The starting design is a nanobody that sits against a helical face of the protein FliT from Methylomagnum ishizawai, touching it with all three CDR loops. Every structure and outcome here reflects a computed prediction of the interface, and none comes from a measurement at the bench.

Target sequence: MSELRSQAETVLALSRRLLALATQGAWAGIAEAERRRTEALSQLFLIDLSDPEDRRFLTDTVENILALDAQTVALVEQERDQAAGQLRQIQLGRQGKNAYLAVRDESSY

Starting nanobody: EVQLVESGGGLVQPGGSLRLSCTASGMSFGHNVMGWYRQAPGNQRELAATIDTDGFIYYADSVKGRFTISRDKNTVYLQMNSLKPEDTAVYYCHLFIIRDYSPSKDYWGQGTQVTVSS

Numbering runs sequentially along each chain, with no antibody scheme. In CDR1, H31 lies against target R16 and hydrogen-bonds to it. In CDR2, T50 does the same with target Q24, while F56 rests on target R17 and Y58 on target L21 and A26. CDR3 places F96 over target L19, A20 and T23, and I98 against target R16. Further along that loop, D100 forms a salt bridge with target R16 and a hydrogen bond with target N64, which binder Y101 also touches. Binder S102 and S104 both hydrogen-bond to target Q71.

S104→T, in CDR3, ranks lower than the starting design. Threonine keeps both the backbone and side-chain hydrogen bonds to target Q71, but binder S102 loses its backbone bond to that residue. The added methyl group may nudge the neighbouring stretch of loop.

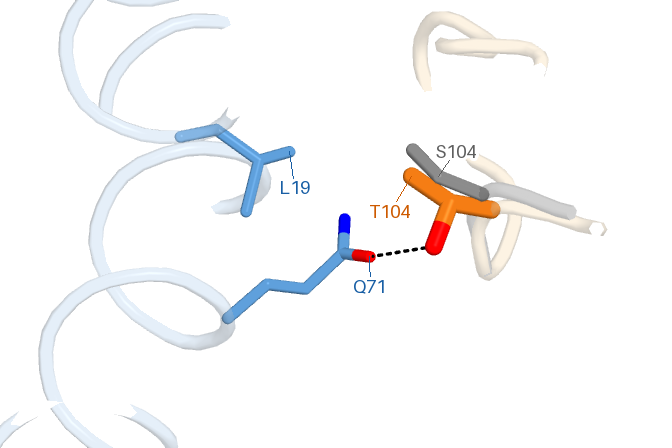
S104→T near target L19 and Q71, with the old side chain in gray, the new one in orange and target residues in blue. Each close-up shows one of several predicted models, with close polar atoms joined by dashes; a bond that most other predictions lack is treated as absent in the text.

D54→I, in CDR2, is predicted to diminish binding. The aspartate only grazes target A13 and R16, yet with isoleucine the nanobody can no longer be placed reliably. A negative charge near the arginine may matter even without close contact.

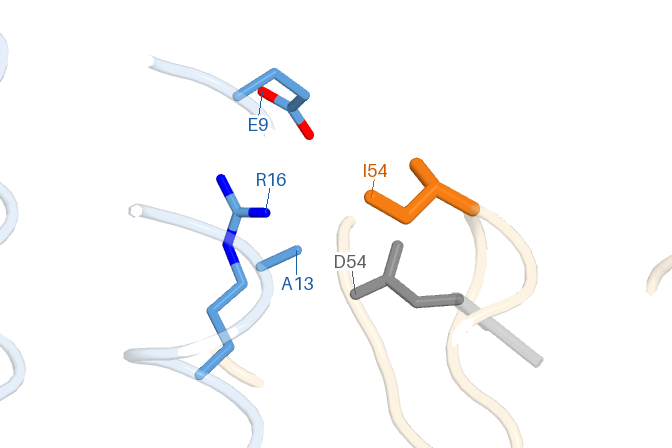
D54→I beside target E9, A13 and R16.

The CDR3 substitution F96→K is predicted to be damaging. Phenylalanine covers target L19, A20 and T23, whereas lysine reaches only T23. A flexible, charged side chain is probably a poor partner for this largely nonpolar patch.

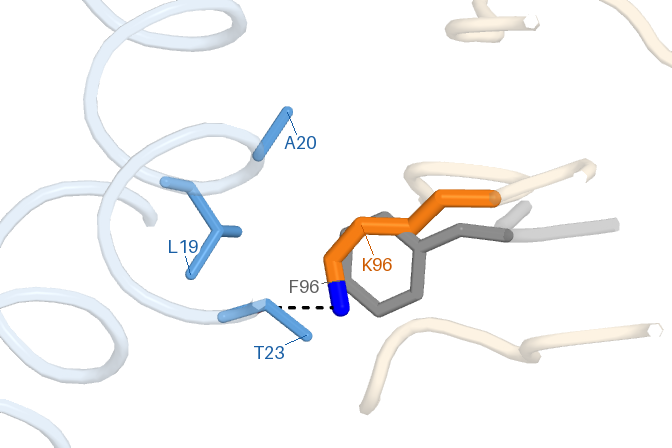
F96→K with target L19, A20 and T23.

F56→E, in CDR2, is predicted to be tolerated, ranking about level with the starting design, and is not carried forward. Glutamate lies against target R17 as the ring did, and binder Y101 gains a hydrogen bond to the backbone of target D60. Attraction to the arginine may offset the lost aromatic surface, although no salt bridge appears.

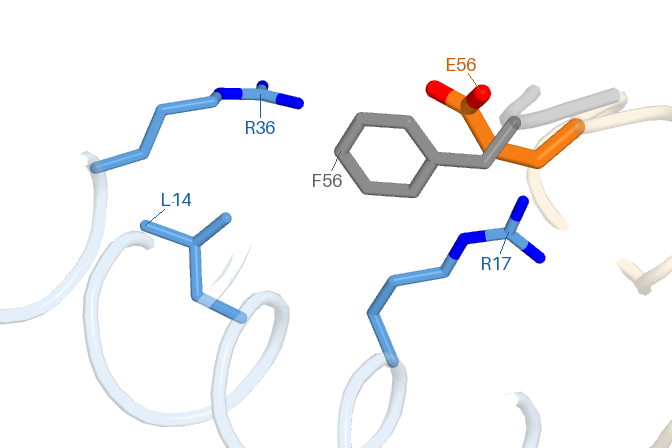
F56→E among target L14, R17 and R36.

With D54→N, the design ranks far lower. Aspartate's light touch on target A13 and R16 gives way to an uncertain binding mode. Since asparagine is nearly the same size but neutral, the missing charge is the likely cause.

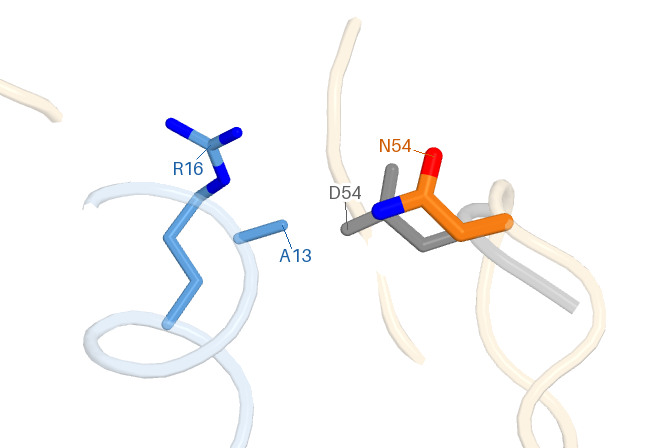
D54→N laid onto the earlier design's pose, near target A13 and R16.

T50→V ranks lower than the starting design. This CDR2 threonine touches and hydrogen-bonds to target Q24, and the valine variant has no dependable placement. Valine keeps the branched shape and drops the hydroxyl, which suggests that the hydrogen bond is useful.

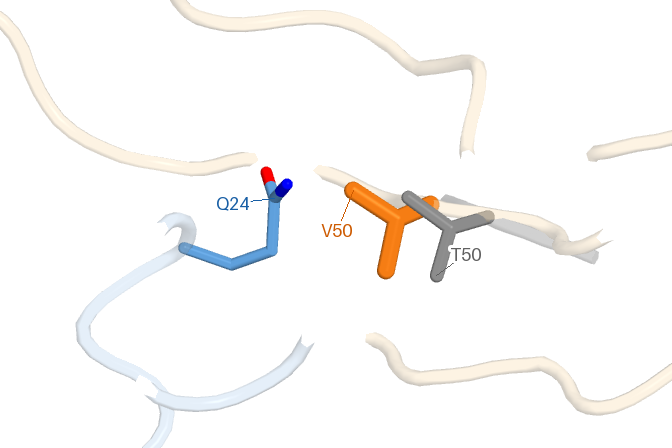
T50→V next to target Q24.

In CDR3, S104→N is predicted to diminish binding. Serine engages target Q71 through both backbone and side chain, while the variant's position is too uncertain to read contacts from. Asparagine can hydrogen-bond too, but its larger amide may not fit the same geometry.

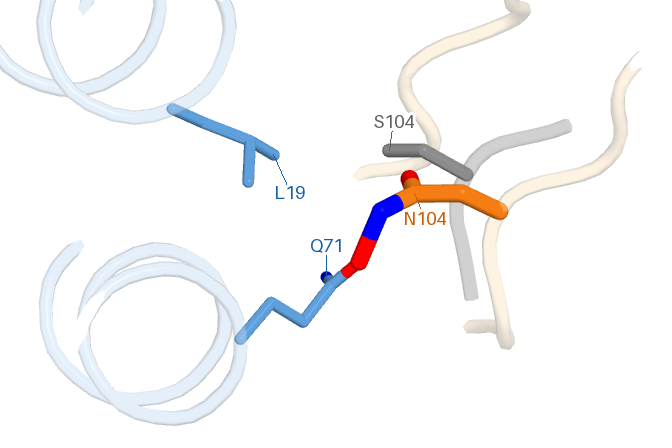
S104→N alongside target L19 and Q71.

I98→L is predicted to be damaging. Isoleucine leans on target R16 from CDR3, and with leucine the complex is no longer well defined. The two are equal in size and similarly hydrophobic, so the position of the branch probably matters.

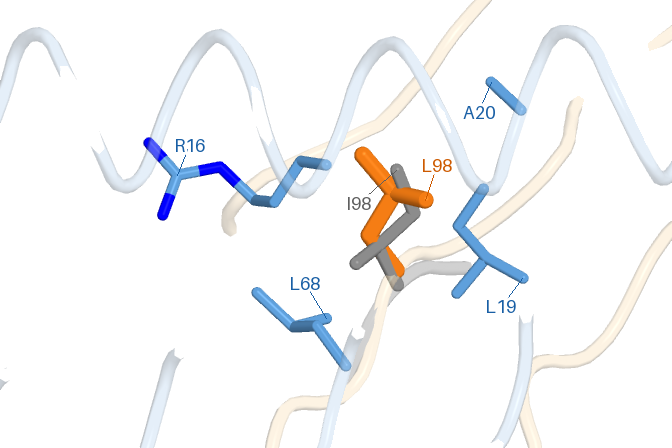
I98→L with target R16, L19, A20 and L68.

The CDR2 variant D52→S ranks far lower. The aspartate has no consistent contact with the target, yet serine leaves the docking uncertain, so the contacts do not explain this result. A role in loop shape or longer-range electrostatics is possible.

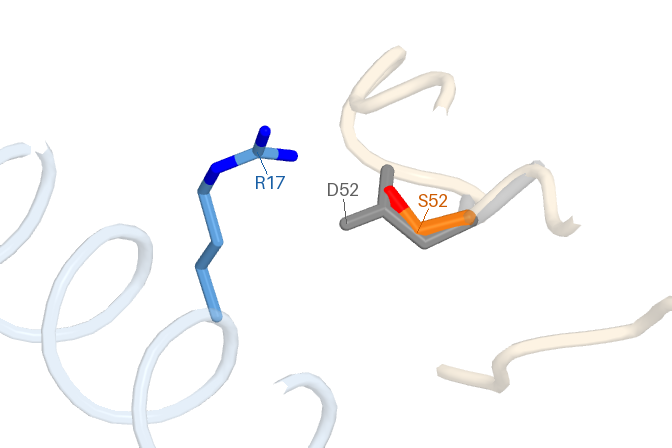
D52→S superimposed on the earlier design's pose, with target R17.

I98→Y ranks below the starting design. Where isoleucine sits against target R16, tyrosine yields no clear arrangement. Its long ring and polar hydroxyl may be hard to accommodate in a space suited to a compact aliphatic group.

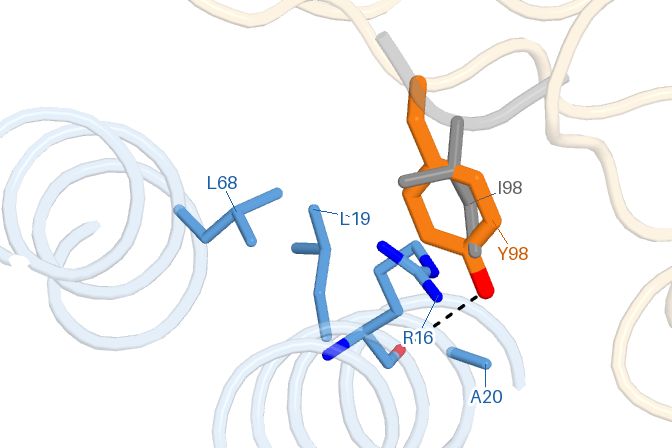
I98→Y beside target R16, L19, A20 and L68.

For I98→V, the prediction is diminished binding. Valine keeps the β-branch but has one carbon fewer to lay against target R16, and its placement is again unreliable. With a smaller residue, a larger one and an isomer all ranking lower, this site seems to favor isoleucine's particular shape.

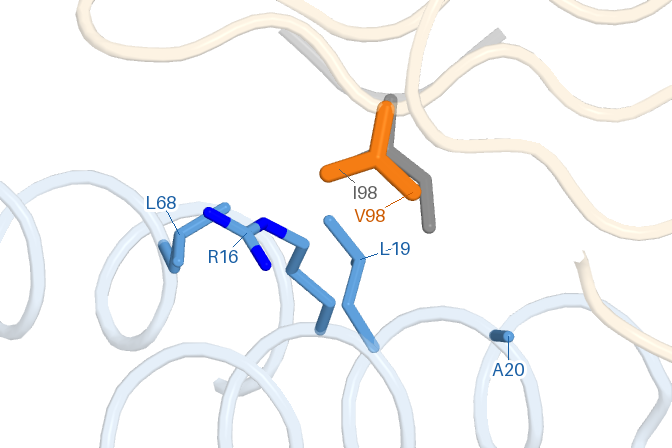
I98→V near target R16, L19, A20 and L68.

I57→T leaves the ranking about unchanged, so the starting design remains the best design so far. This CDR2 isoleucine just brushes target R17, and threonine makes no lasting contact. The side chain appears to contribute little to the interface.

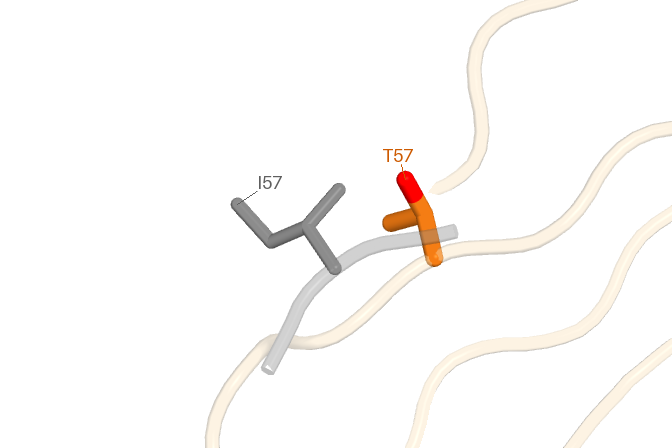
I57→T, with no target residue close enough to be drawn.

D100→M is predicted to boost binding and becomes the best design so far. This CDR3 position gives up its salt bridge to target R16 and its hydrogen bond to target N64, and methionine instead lies across target N64, A67 and L68. Binder D54 now makes a salt bridge with target R16 and touches target A13, while framework residue L47 meets target Q24. In exchange, binder Y101 loses its packing against target N64, and binder S102 its backbone bond to target Q71. The likely gain is hydrophobic cover for the target's alanine and leucine, with the arginine still paired to an acid.

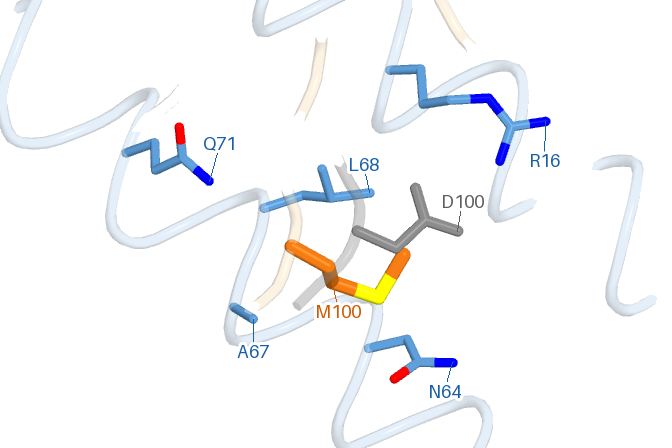
D100→M with target R16, N64, A67, L68 and Q71.

On that background, M100→I ranks higher and is carried forward. Isoleucine keeps the contacts with target N64 and L68 and loses the one with A67, so broader contact does not account for the gain. A stiffer, branched side chain may pay less to settle against the helix, or may steady the loop.

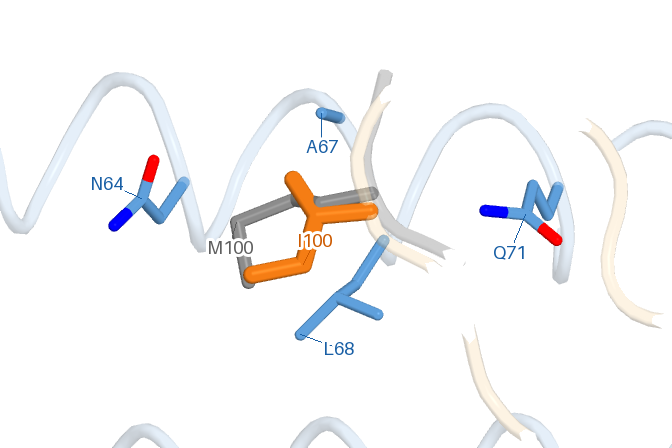
M100→I against target N64, A67, L68 and Q71.

S104→T, now made alongside binder I100, is predicted to be tolerated but brings no clear gain and is not kept. Threonine trades serine's hydrogen bonds to target Q71 for contact with target L19, which binder F96 stops touching. The same substitution ranks lower in the starting design, so its effect seems to depend on the rest of the loop.

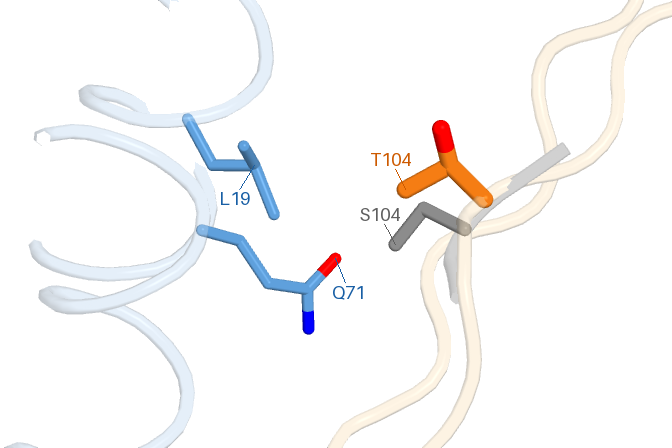
S104→T shown with target L19 and Q71.

F96→L is predicted to be advantageous, and it joins I100 in the best design so far. The phenylalanine at this stage touches target L19 and T23; leucine sits on target A20, T23 and Q24, and binder I98 extends its contacts to target L19 and A20. Binder L47 leaves target Q24, and binder S104 loses its hydrogen bonds to target Q71. A smaller side chain that is still nonpolar, unlike lysine, plausibly lets the two CDR3 residues share this patch more snugly.

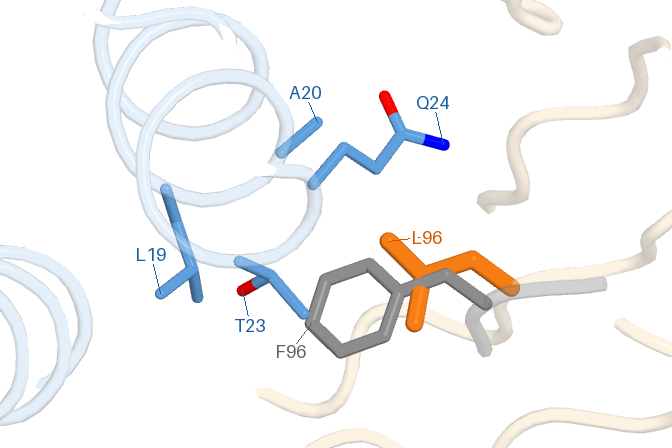
F96→L over target L19, A20, T23 and Q24.

F56→L ranks far below the best design so far. The ring now spans target A13, L14 and R17, and leucine leaves the nanobody without a convincing position. Leucine probably cannot match the flat surface a ring offers to arginine, and it lacks the charge that may have compensated in the glutamate variant, which was made on a different background.

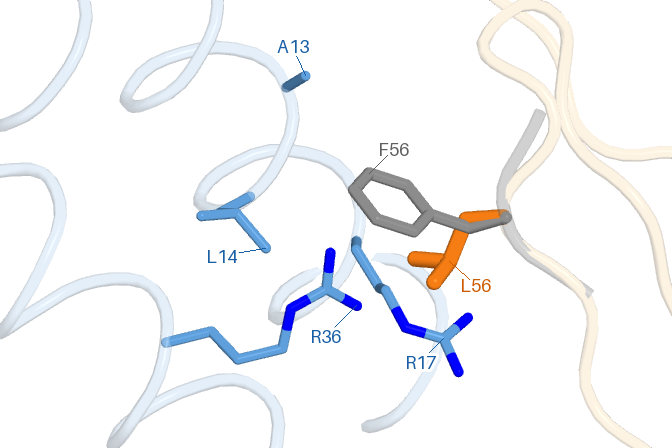
F56→L laid onto the earlier design's pose, with target A13, L14, R17 and R36.

D54→M is predicted to diminish binding sharply. Aspartate touches target A13 and forms the salt bridge with target R16, whereas methionine holds no stable contact. Removing the acid should relieve repulsion from nearby target E9, but the lost pairing apparently matters much more.

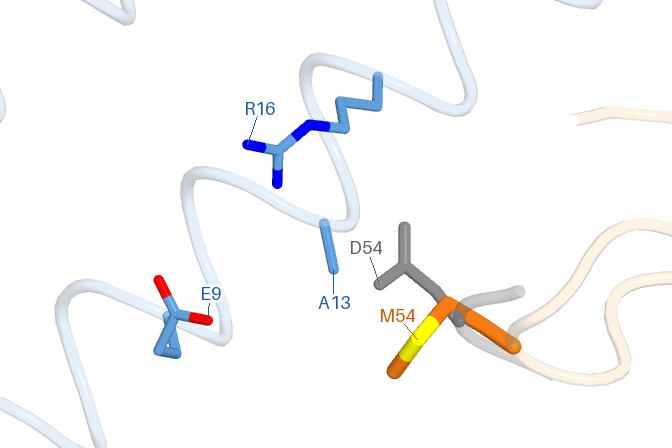
D54→M near target E9, A13 and R16.

In CDR1, H31→E ranks lower and is not kept. Glutamate still lies against target R16 and replaces histidine's hydrogen bond with a salt bridge, so the contacts alone do not explain the drop. Another acid may be unwelcome where binder D54 already pairs with that arginine and target E9 is close.

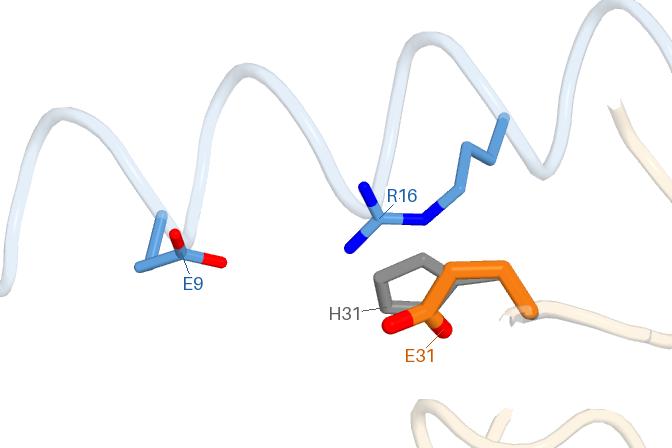
H31→E beside target E9 and R16.

The best design overall is F96→L + D100→I, with the isoleucine reached by way of methionine. It ranks far higher than the starting design, and its interface is predicted with confidence.

Final nanobody: EVQLVESGGGLVQPGGSLRLSCTASGMSFGHNVMGWYRQAPGNQRELAATIDTDGFIYYADSVKGRFTISRDKNTVYLQMNSLKPEDTAVYYCHLLIIRIYSPSKDYWGQGTQVTVSS

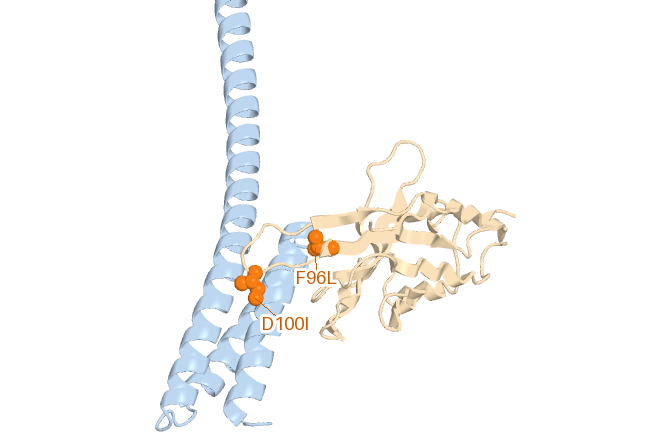
The whole final complex, with the target in pale blue, the binder in pale orange and side chains that differ from the start as orange spheres.

For this face of FliT, the predictions favor branched aliphatic side chains in CDR3: leucine at 96 over target A20, T23 and Q24, isoleucine at 98 against target R16, L19 and A20, and isoleucine at 100 on target N64 and L68. Polar contacts border this core. The backbones of binder R99, I100 and S102 hydrogen-bond to target Q71, and binder Y101 bonds to target N64 while touching A67.

Around the target's arginines, they favor binder H31 and D54 as partners for R16, and binder F56 across target A13, L14 and R17. Binder T50 and D52 are worth keeping, although neither has a steady contact in the final complex. Binder position 57, which ends up bonding to target R17 through its backbone, looks more permissive.

In the binder, the predictions argue against removing the acid at 52 or 54, adding one at 31, placing lysine at 96 or leucine at 56, and reshaping the isoleucine at 98. Enlarging the serine at 104 brings no benefit. They favor close-fitting nonpolar cover for the target's leucines and alanines, with the salt bridge to target R16 supplied from CDR2.